Editing a nanobody against a 2Fe-2S ferredoxin-type protein

The target is a 2Fe-2S ferredoxin-type domain-containing protein from Verrucomicrobiota.

Target sequence, possibly one domain of the protein: MPKVTIMPGNHVAEVEPGTTLLDAGEHAGVDMEAGCFNCSCGTCVAEVISGMENLEEPTPEELDVLDQWNKDPEKYRLTCCVKVVKGDVTITQGH

Starting nanobody, numbered sequentially along the chain: QVQLVESGGGLVQPGGSLRLSCAASGFTFLYYRMNWYRQVPGQGLEWVTSILPSGTATYADSVKGRFTVSRDNPKSTVSLQMNSLKPEDTGVYYCMADRRSRGGEEHWGQGTQVTVSS

Computed backbone of the complex, before any changes:
């Protein structure tokens, strides 16, 4: 089962494939930052420390929002809409 | 070897239409905003339109309602449909790809000439 780790604090959840990073963080007990839940506002942005290859490829809509906030999709994802597909992922919320 | 290649320019009468195309290679097309600029002889470059990865487009006031930009992400192409052309639309049209996250990274095509004249 995919394992999602939220830094700082090393909060961990094991989740089903297809779980959003936002939901995984909530399962790990983290108060996740989110504004819209539909991939449009960018409040849920997180830096992917490791495991980017274990996430779904970004959609055009996610890419629009990341670009609007000057975030590199090779380093950052929107936790409210990106899903873990397999393997482990470590993220840090924000900025 | 990033490459943007424009095509579809030519001579057309006022009121006519042209469709420009820009074929991209050498970079991850989906990640880039695509842009059309034009250069009128003796003037600077003028922004014409931009299109985001999602297909959301914006236009200069001078072309709104007459020009339509589109992109085909699987084929790595962007197109500009130009209708109701006017002599003031004459110029060299450039395709440009950029992304904000890379701090001013811009890739430019070589341009295609559009001439609107009787």
């Amino acid at each position: 089962m995919p394992k999602v780790t939220i830094m700082p604090g090393n909060h961990v959840a094991e989740v089903e494939p297809g779980t959003t990073l936002l939901d995984a963080g909530e399962h790990a007990g983290v108060d996740m930052e989110a504004g819209c839940f539909n991939c449009s506002c960018g409040t849920c942005v997180a830096e992917v420390i490791s495991g980017m290859e274990n996430l779904e490829e970004p959609t055009p809509e996610e890419l629009d929002v990341l670009d609007q906030w000057n975030k590199d999709p090779e380093k950052y994802r929107l936790t409210c809409c990106v899903k873990v597909v397999k393997g482990d992922v470590t993220i840090t919320q924000g900025h | 070897q990033v490459q943007l290649v424009e095509s579809g320019g030519g001579l057309v009468q006022p009121g006519g239409s042209l469709r420009l195309s820009c074929a991209a290679s050498g970079f991850t097309f989906l990640y880039y905003r695509m842009n059309w600029y034009r250069q009128v002889p003796g003037q600077g470059l003028e922004w014409v339109t931009s299109i985001l990865p999602s297909g959301t487009a914006t236009y200069a006031d001078s072309v709104k309602g007459r020009f339509t930009v589109s992109r085909d992400n699987p084929k790595s192409t962007v197109s500009l449909q130009m209708n109701s052309l006017k002599p003031e639309d004459t110029g060299v049209y450039y395709c440009m790809a950029d992304r904000r996250s890379r701090g001013g990274e811009e890739h430019w095509g070589q341009g295609t000439q559009v001439t609107v004249s009787s």

Every structure here is a computed model, and each verdict on whether an edit helps, hurts or leaves binding alone is likewise calculated rather than measured.

The first step combines p.Arg100Ile and p.Ser101Gly in CDR3 and is predicted to boost binding. Arg100 lay against the target's Asp67 and Asn70, with hydrogen bonds to Asp67 and Gln68, whereas Ile100 rests on Leu63, Asp67 and Pro73. Ser101 touched the target's Lys71 and Asp72 and made a backbone hydrogen bond to Asn70; Gly101 makes one to Asp67 instead. The binder's Arg33 gains a salt bridge to Asp67, and Arg99 takes over from Arg102 in pairing with the target's Glu74. Isoleucine plausibly suits the nonpolar Leu63 and Pro73, while glycine may let the loop settle, but their effects cannot be separated. Both edits are kept, and this design becomes the current lead.

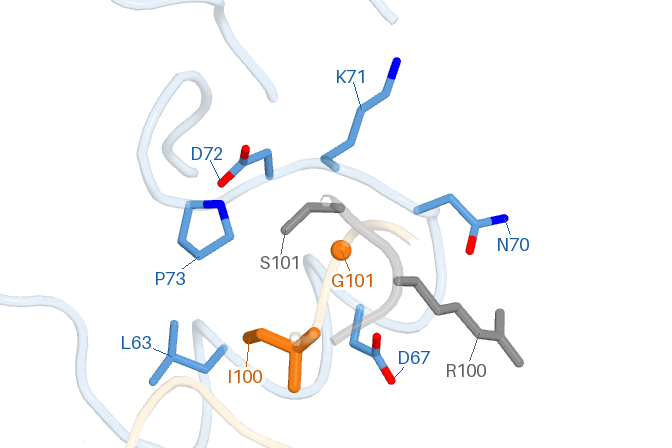
The p.Arg100Ile and p.Ser101Gly edits, with the old binder laid onto the new pose, old side chains in gray, new ones in orange, and target residues including Leu63, Asp67 and Pro73 in blue. Throughout, dashed lines are the polar contacts of just the one model drawn; the discussion ignores those that don't recur across predictions.

Making p.Tyr31Thr in CDR1 together with p.Leu52Glu in CDR2 is predicted to be very harmful. Tyr31 lay across the target's Pro58, Leu63 and Pro73, and Leu52 against Asp64. The variant cannot be placed reliably on the target, so its contacts are unknown. Threonine offers much less surface than an aromatic ring, and glutamate would bring negative charge toward an aspartate. Either could be responsible, and neither is kept.

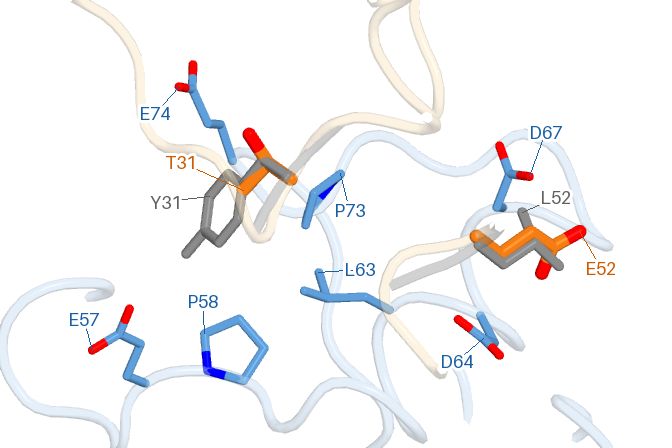
The p.Tyr31Thr and p.Leu52Glu variant laid onto the earlier design's pose, near target Pro58, Leu63, Asp64 and Pro73.

With p.Leu52Lys, the nanobody outperforms the current lead in silico. Lysine leans on the target's Asp64 just as leucine did. No salt bridge appears there, so the benefit may come from a general attraction to this acidic helix. Elsewhere, the binder's Tyr31 and Arg102 regain contact with Glu74, while Arg99 packs less closely against it, Ile100 leaves Leu63, and Gly101 loses its hydrogen bond. Lys52 is carried forward.

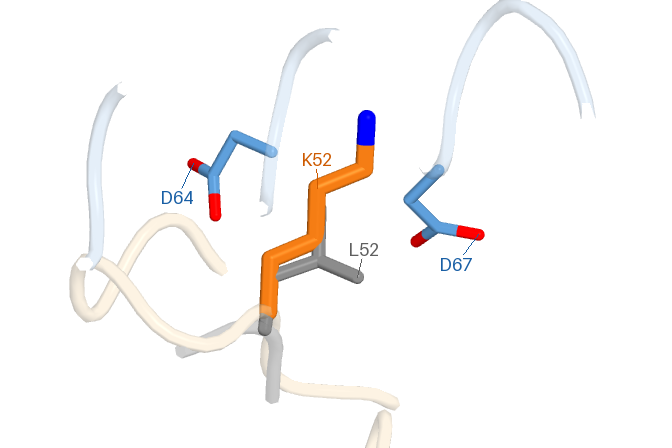
The p.Leu52Lys edit beside target Asp64 and Asp67.

Two residues along CDR2, p.Ser54Lys is predicted to diminish binding sharply. Ser54 touches the target's Pro60 and hydrogen bonds to Asp64 through both its backbone and its hydroxyl. Lysine keeps the backbone bond and lies against Pro60, Glu61 and Asp64, but the side-chain bond is gone. A short, well-placed hydroxyl seems to be worth more here than a flexible positive charge, even among acidic neighbors. Ser54 stays.

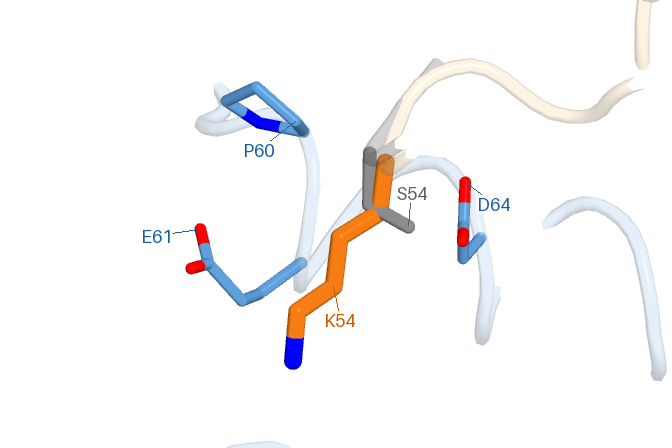
The p.Ser54Lys edit with target Pro60, Glu61 and Asp64.

The next step, p.Tyr31Asn, is far inferior by the score. The tyrosine spans the target's Pro58, Leu63, Pro73 and Glu74, whereas asparagine reaches only Pro73. Aromatic rings pack well against proline and leucine, and a small polar amide probably leaves much of that surface uncovered. This also suggests that losing the ring could have hurt the earlier threonine variant. The tyrosine is retained.

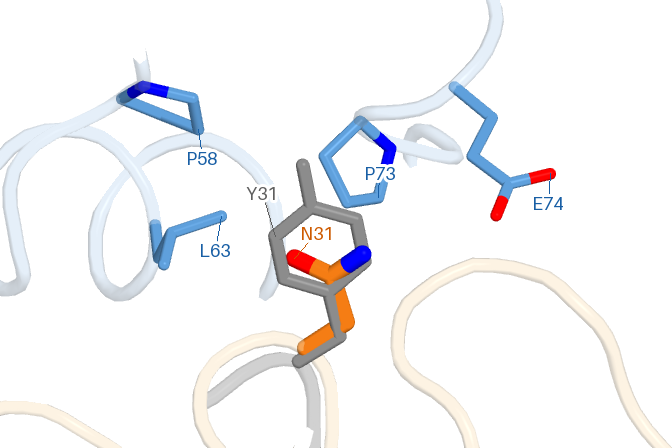
The p.Tyr31Asn edit with target Pro58, Leu63, Pro73 and Glu74.

Pairing p.Ser54Ala in CDR2 with p.Arg102His in CDR3 is predicted to weaken binding greatly. Ala54 touches the target's Pro60, Glu61 and Asp64 and keeps the backbone hydrogen bond, but has no hydroxyl to offer Asp64. Arg102 formed salt bridges with the target's Asp72 and Glu74, while the shorter, mostly neutral histidine only grazes Asp72. Both positions give up polar interactions, so the damage cannot be assigned to one of them. Both edits are dropped.

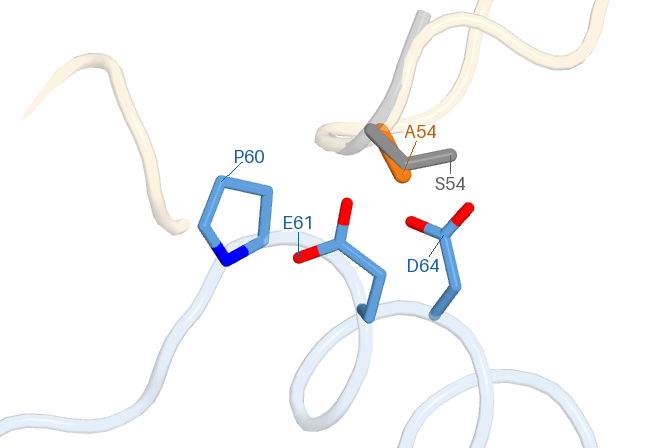
The p.Ser54Ala edit beside target Pro60, Glu61 and Asp64.

On its own, p.Arg102Gln underperforms in silico. Glutamine still lies against the target's Asp72 and hydrogen bonds to it, but cannot replace the salt bridges to Asp72 and Glu74. The binder's Tyr31 also slips off Glu74. Ile100 and Gly101 recover their contacts with the target's helix, yet this does not make up the difference. The acidic loop appears to favor a full positive charge, and Arg102 remains.

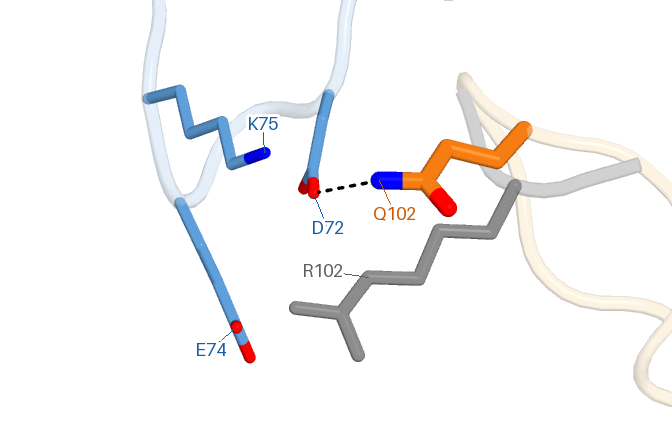
The p.Arg102Gln edit near target Asp72, Glu74 and Lys75.

A large loss of binding is predicted for p.Ile100Asn. In the current lead, this CDR3 isoleucine sits against the target's Asp67 and Pro73; with asparagine, no dependable pose emerges. The side chains are similar in size, which points to polarity as a likely problem. That would fit the earlier gain when isoleucine replaced arginine, although that step included another edit. Ile100 is kept.

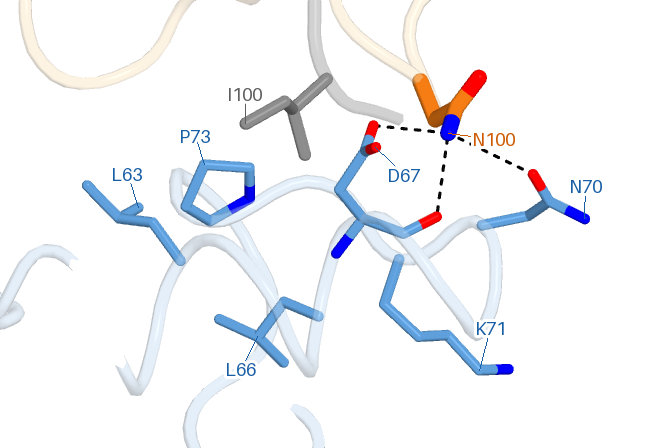
The p.Ile100Asn edit with target residues including Leu63, Asp67 and Pro73.

Back in CDR2, p.Pro53Ser is predicted to be harmless, though it brings no clear gain. Serine touches the target's Pro60 and Leu63 as proline did. It also adds a backbone hydrogen bond to Asp64, which proline cannot donate because it lacks an amide hydrogen. The new bond may be offset by the loss of proline's rigidity. The current lead keeps Pro53.

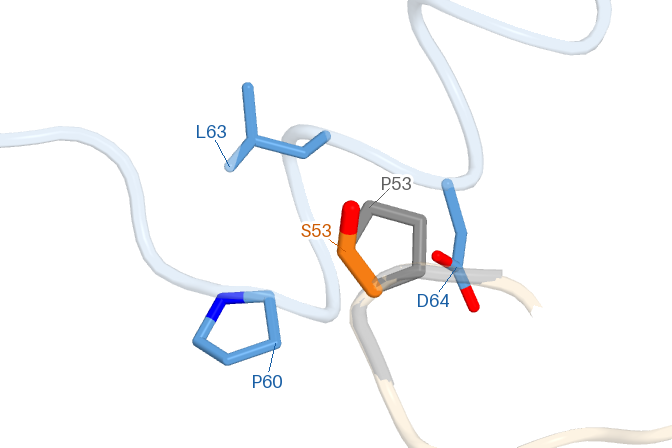
The p.Pro53Ser edit with target Pro60, Leu63 and Asp64.

At the same position, p.Pro53Glu is inferior by the score. Glutamate also makes the backbone bond to the target's Asp64 and still touches Leu63, but it leaves Pro60 for Asp67. Its carboxylate ends up near those of Asp64 and Asp67, so repulsion probably contributes to the decline. The edit is discarded.

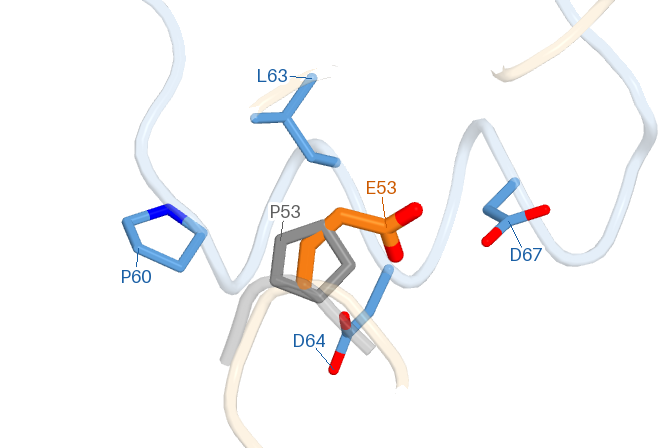
The p.Pro53Glu edit with target Pro60, Leu63, Asp64 and Asp67.

In CDR1, p.Leu30Phe is predicted to be very harmful. Leucine touches the target's Pro60 and Leu63, while phenylalanine holds on to Leu63 alone. So small a contact change hardly explains so large a drop. The bulky, rigid ring may fit poorly beside the start of the helix, despite being hydrophobic. Leu30 stays.

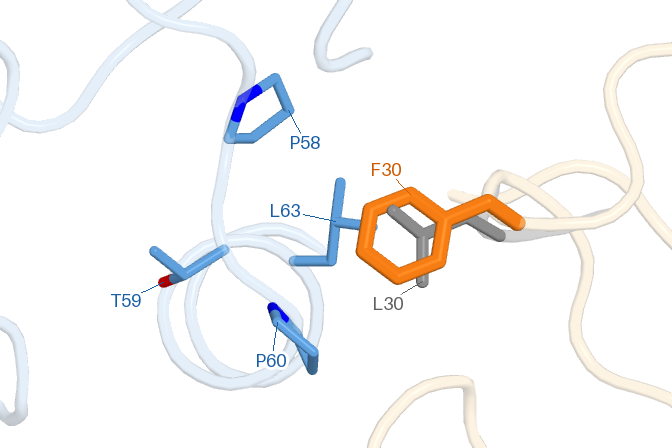
The p.Leu30Phe edit near target Pro58, Thr59, Pro60 and Leu63.

The CDR3 edit p.Arg99Ile is expected to diminish binding. Arg99 forms salt bridges with the target's Asp72 and Glu74, whereas isoleucine makes no lasting contact with the target. The binder's Tyr31 again loses Glu74. Like position 102, this site seems to need reach and positive charge, even though isoleucine serves well right next to it. Arg99 is retained.

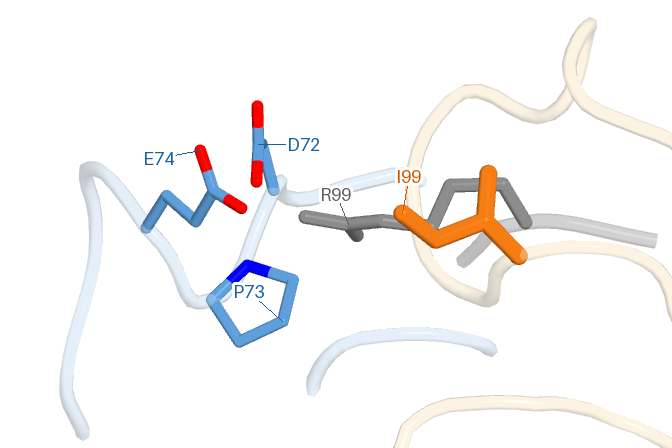
The p.Arg99Ile edit with target Asp72, Pro73 and Glu74.

The CDR1 edit p.Tyr32His is predicted to be helpful. Neither tyrosine nor histidine touches the target consistently, so the contacts do not explain the gain. An indirect effect on the loop that presents the binder's Tyr31 and Arg33 is possible, but that is conjecture. His32 joins the current lead.

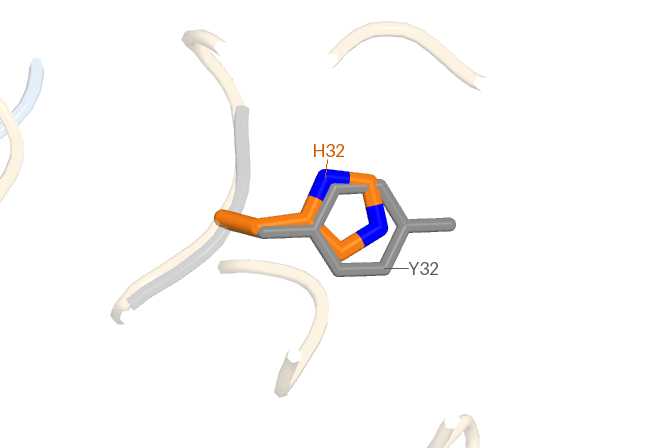
The p.Tyr32His edit, with no target residue close enough to be drawn.

Returning to CDR2, p.Pro53Arg underperforms in silico. Arginine keeps proline's contacts with the target's Pro60 and Leu63, adds the backbone bond to Asp64, and forms salt bridges with Asp64 and Asp67. However, the binder's Arg33 loses its bridge to Asp67, Ile100 moves from Pro73 to Asn70, and Arg102 loses its bridge to Asp72. The long side chain seems to compete with Arg33 and unsettle CDR3, a reminder to weigh new contacts against those lost elsewhere. The edit is not kept.

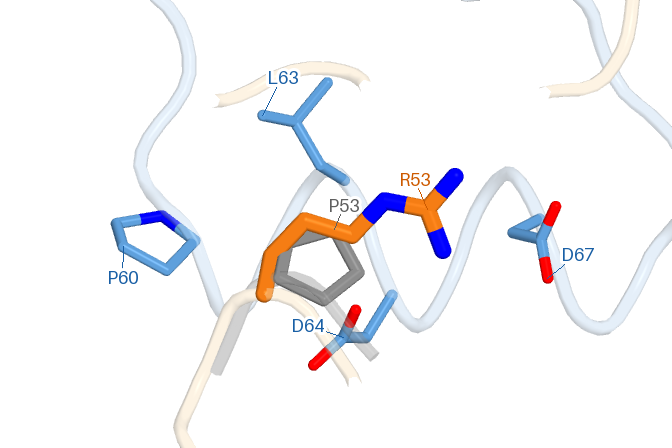
The p.Pro53Arg edit with target Pro60, Leu63, Asp64 and Asp67.

With p.Pro53Asp, the design is far inferior by the score. Proline sat on the target's Pro60 and Leu63, but the aspartate variant has no trustworthy pose to compare. As with glutamate, negative charge near the target's Asp64 is a plausible cause, and the shorter side chain would have less freedom to turn away. Pro53 remains.

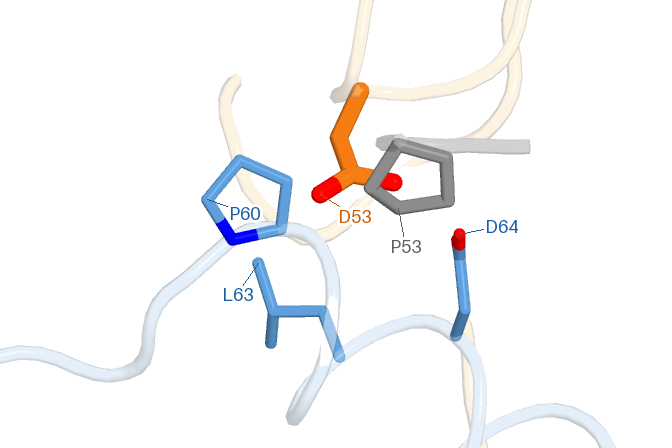
The p.Pro53Asp edit near target Pro60, Leu63 and Asp64.

Together, p.Leu30Asp and p.Pro53Val are predicted to leave binding about the same. Val53 preserves proline's contacts with the target's Pro60 and Leu63 and adds the backbone bond to Asp64. Asp30 only brushes Leu63, giving up most of leucine's packing. Both edits may be neutral, or one may compensate for the other. Either way, Leu30 is dispensable in this combination, which supports bulk over lost contact as the trouble with phenylalanine. The current lead is unchanged.

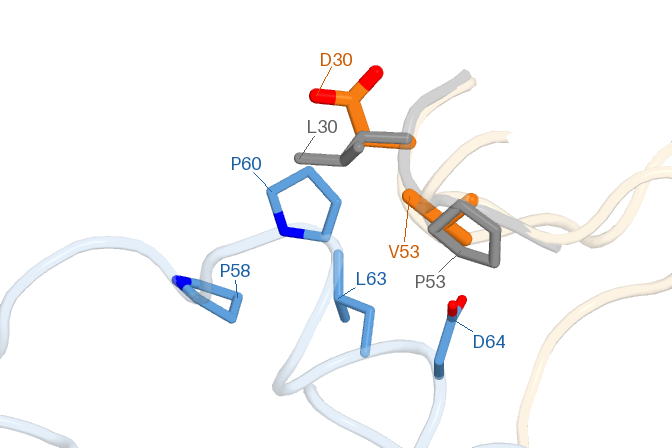
The p.Leu30Asp and p.Pro53Val edits with target Pro58, Pro60, Leu63 and Asp64.

In CDR3, p.Gly101Lys is predicted to diminish binding severely. Glycine only skims the target's Asn70, Lys71 and Asp72, while lysine presses against Asn70 and Asp72. The binder's Arg102 then abandons its salt bridges to Asp72 and Glu74, pairing with Asp67 and making a backbone hydrogen bond to Asn70. A long side chain here apparently reshapes the loop at its neighbor's expense. Gly101 stays.

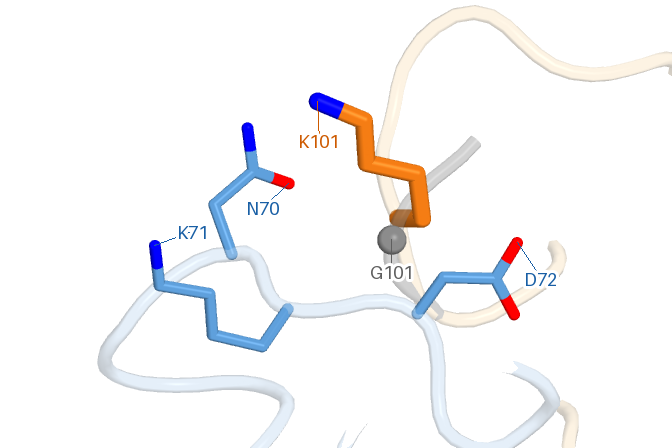
The p.Gly101Lys edit with target Asn70, Lys71 and Asp72.

Combining p.Pro53Lys and p.Ser54Trp in CDR2 is predicted to be very harmful. The original residues covered the target's Pro60 and Leu63 and hydrogen bonded to Asp64, whereas the variant's placement is too uncertain to interpret. A long charged residue at 53 and loss of the hydroxyl at 54 have each fared poorly before, and tryptophan adds considerable bulk. Either edit could be to blame, and neither is kept.

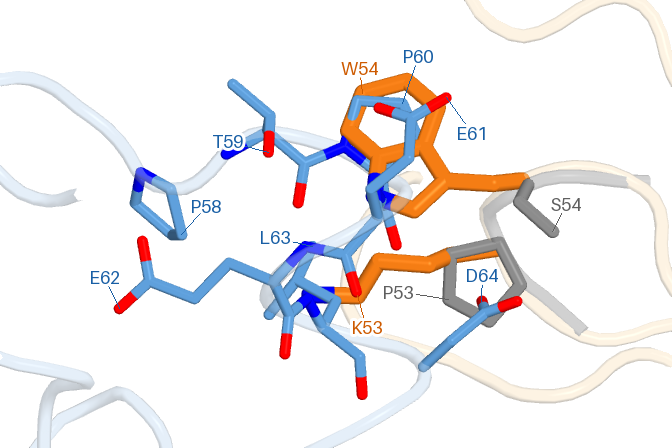
The p.Pro53Lys and p.Ser54Trp variant laid onto the earlier design's pose, near target residues including Pro60, Glu61, Leu63 and Asp64.

The best design overall carries p.Tyr32His, p.Leu52Lys, p.Arg100Ile and p.Ser101Gly. It far outperforms the starting nanobody in silico, and its interface is modelled with confidence.

Final sequence: QVQLVESGGGLVQPGGSLRLSCAASGFTFLYHRMNWYRQVPGQGLEWVTSIKPSGTATYADSVKGRFTVSRDNPKSTVSLQMNSLKPEDTGVYYCMADRIGRGGEEHWGQGTQVTVSS

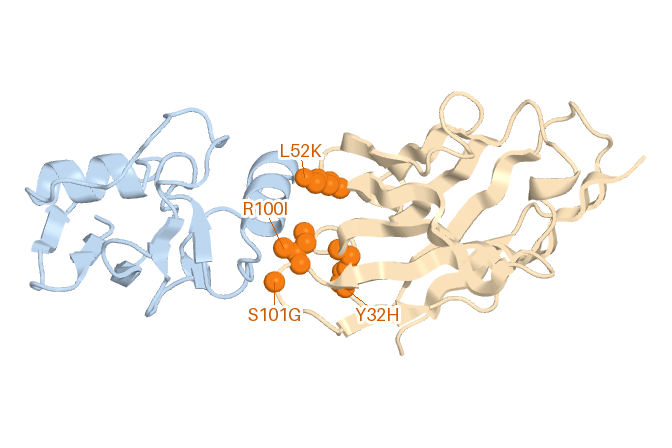
The whole final complex, with the target in pale blue, the binder in pale orange, and side chains that differ from the start as orange spheres.

For this target, the predictions favor a binder that covers the nonpolar patch of Pro58, Pro60, Leu63 and Pro73 while pairing with the acidic residues around it. The binder's Tyr31 and Ile100 carry that packing, calling for an aromatic ring at 31 and a hydrophobic side chain at 100. Arg99 and Arg102 supply long, positive side chains for the target's Asp72 and Glu74. Along the target's helix, the binder's Ser54 offers a hydroxyl to Asp64, with Lys52 alongside, and Arg33 pairs with Asp67, although position 33 was never varied.

The models also favor a compact, uncharged residue at binder position 53, glycine at 101 and, for reasons the contacts do not reveal, histidine at 32. They argue against a bulky ring at 30, small polar residues at 31 and 100, either charge at 53, and removing the hydroxyl at 54 or the arginines at 99 and 102. Although the target surface is acidic, added positive charge is predicted to help only selectively: it does so at 52, but is harmful at 53, 54 and 101, where it appears to displace interactions already in place.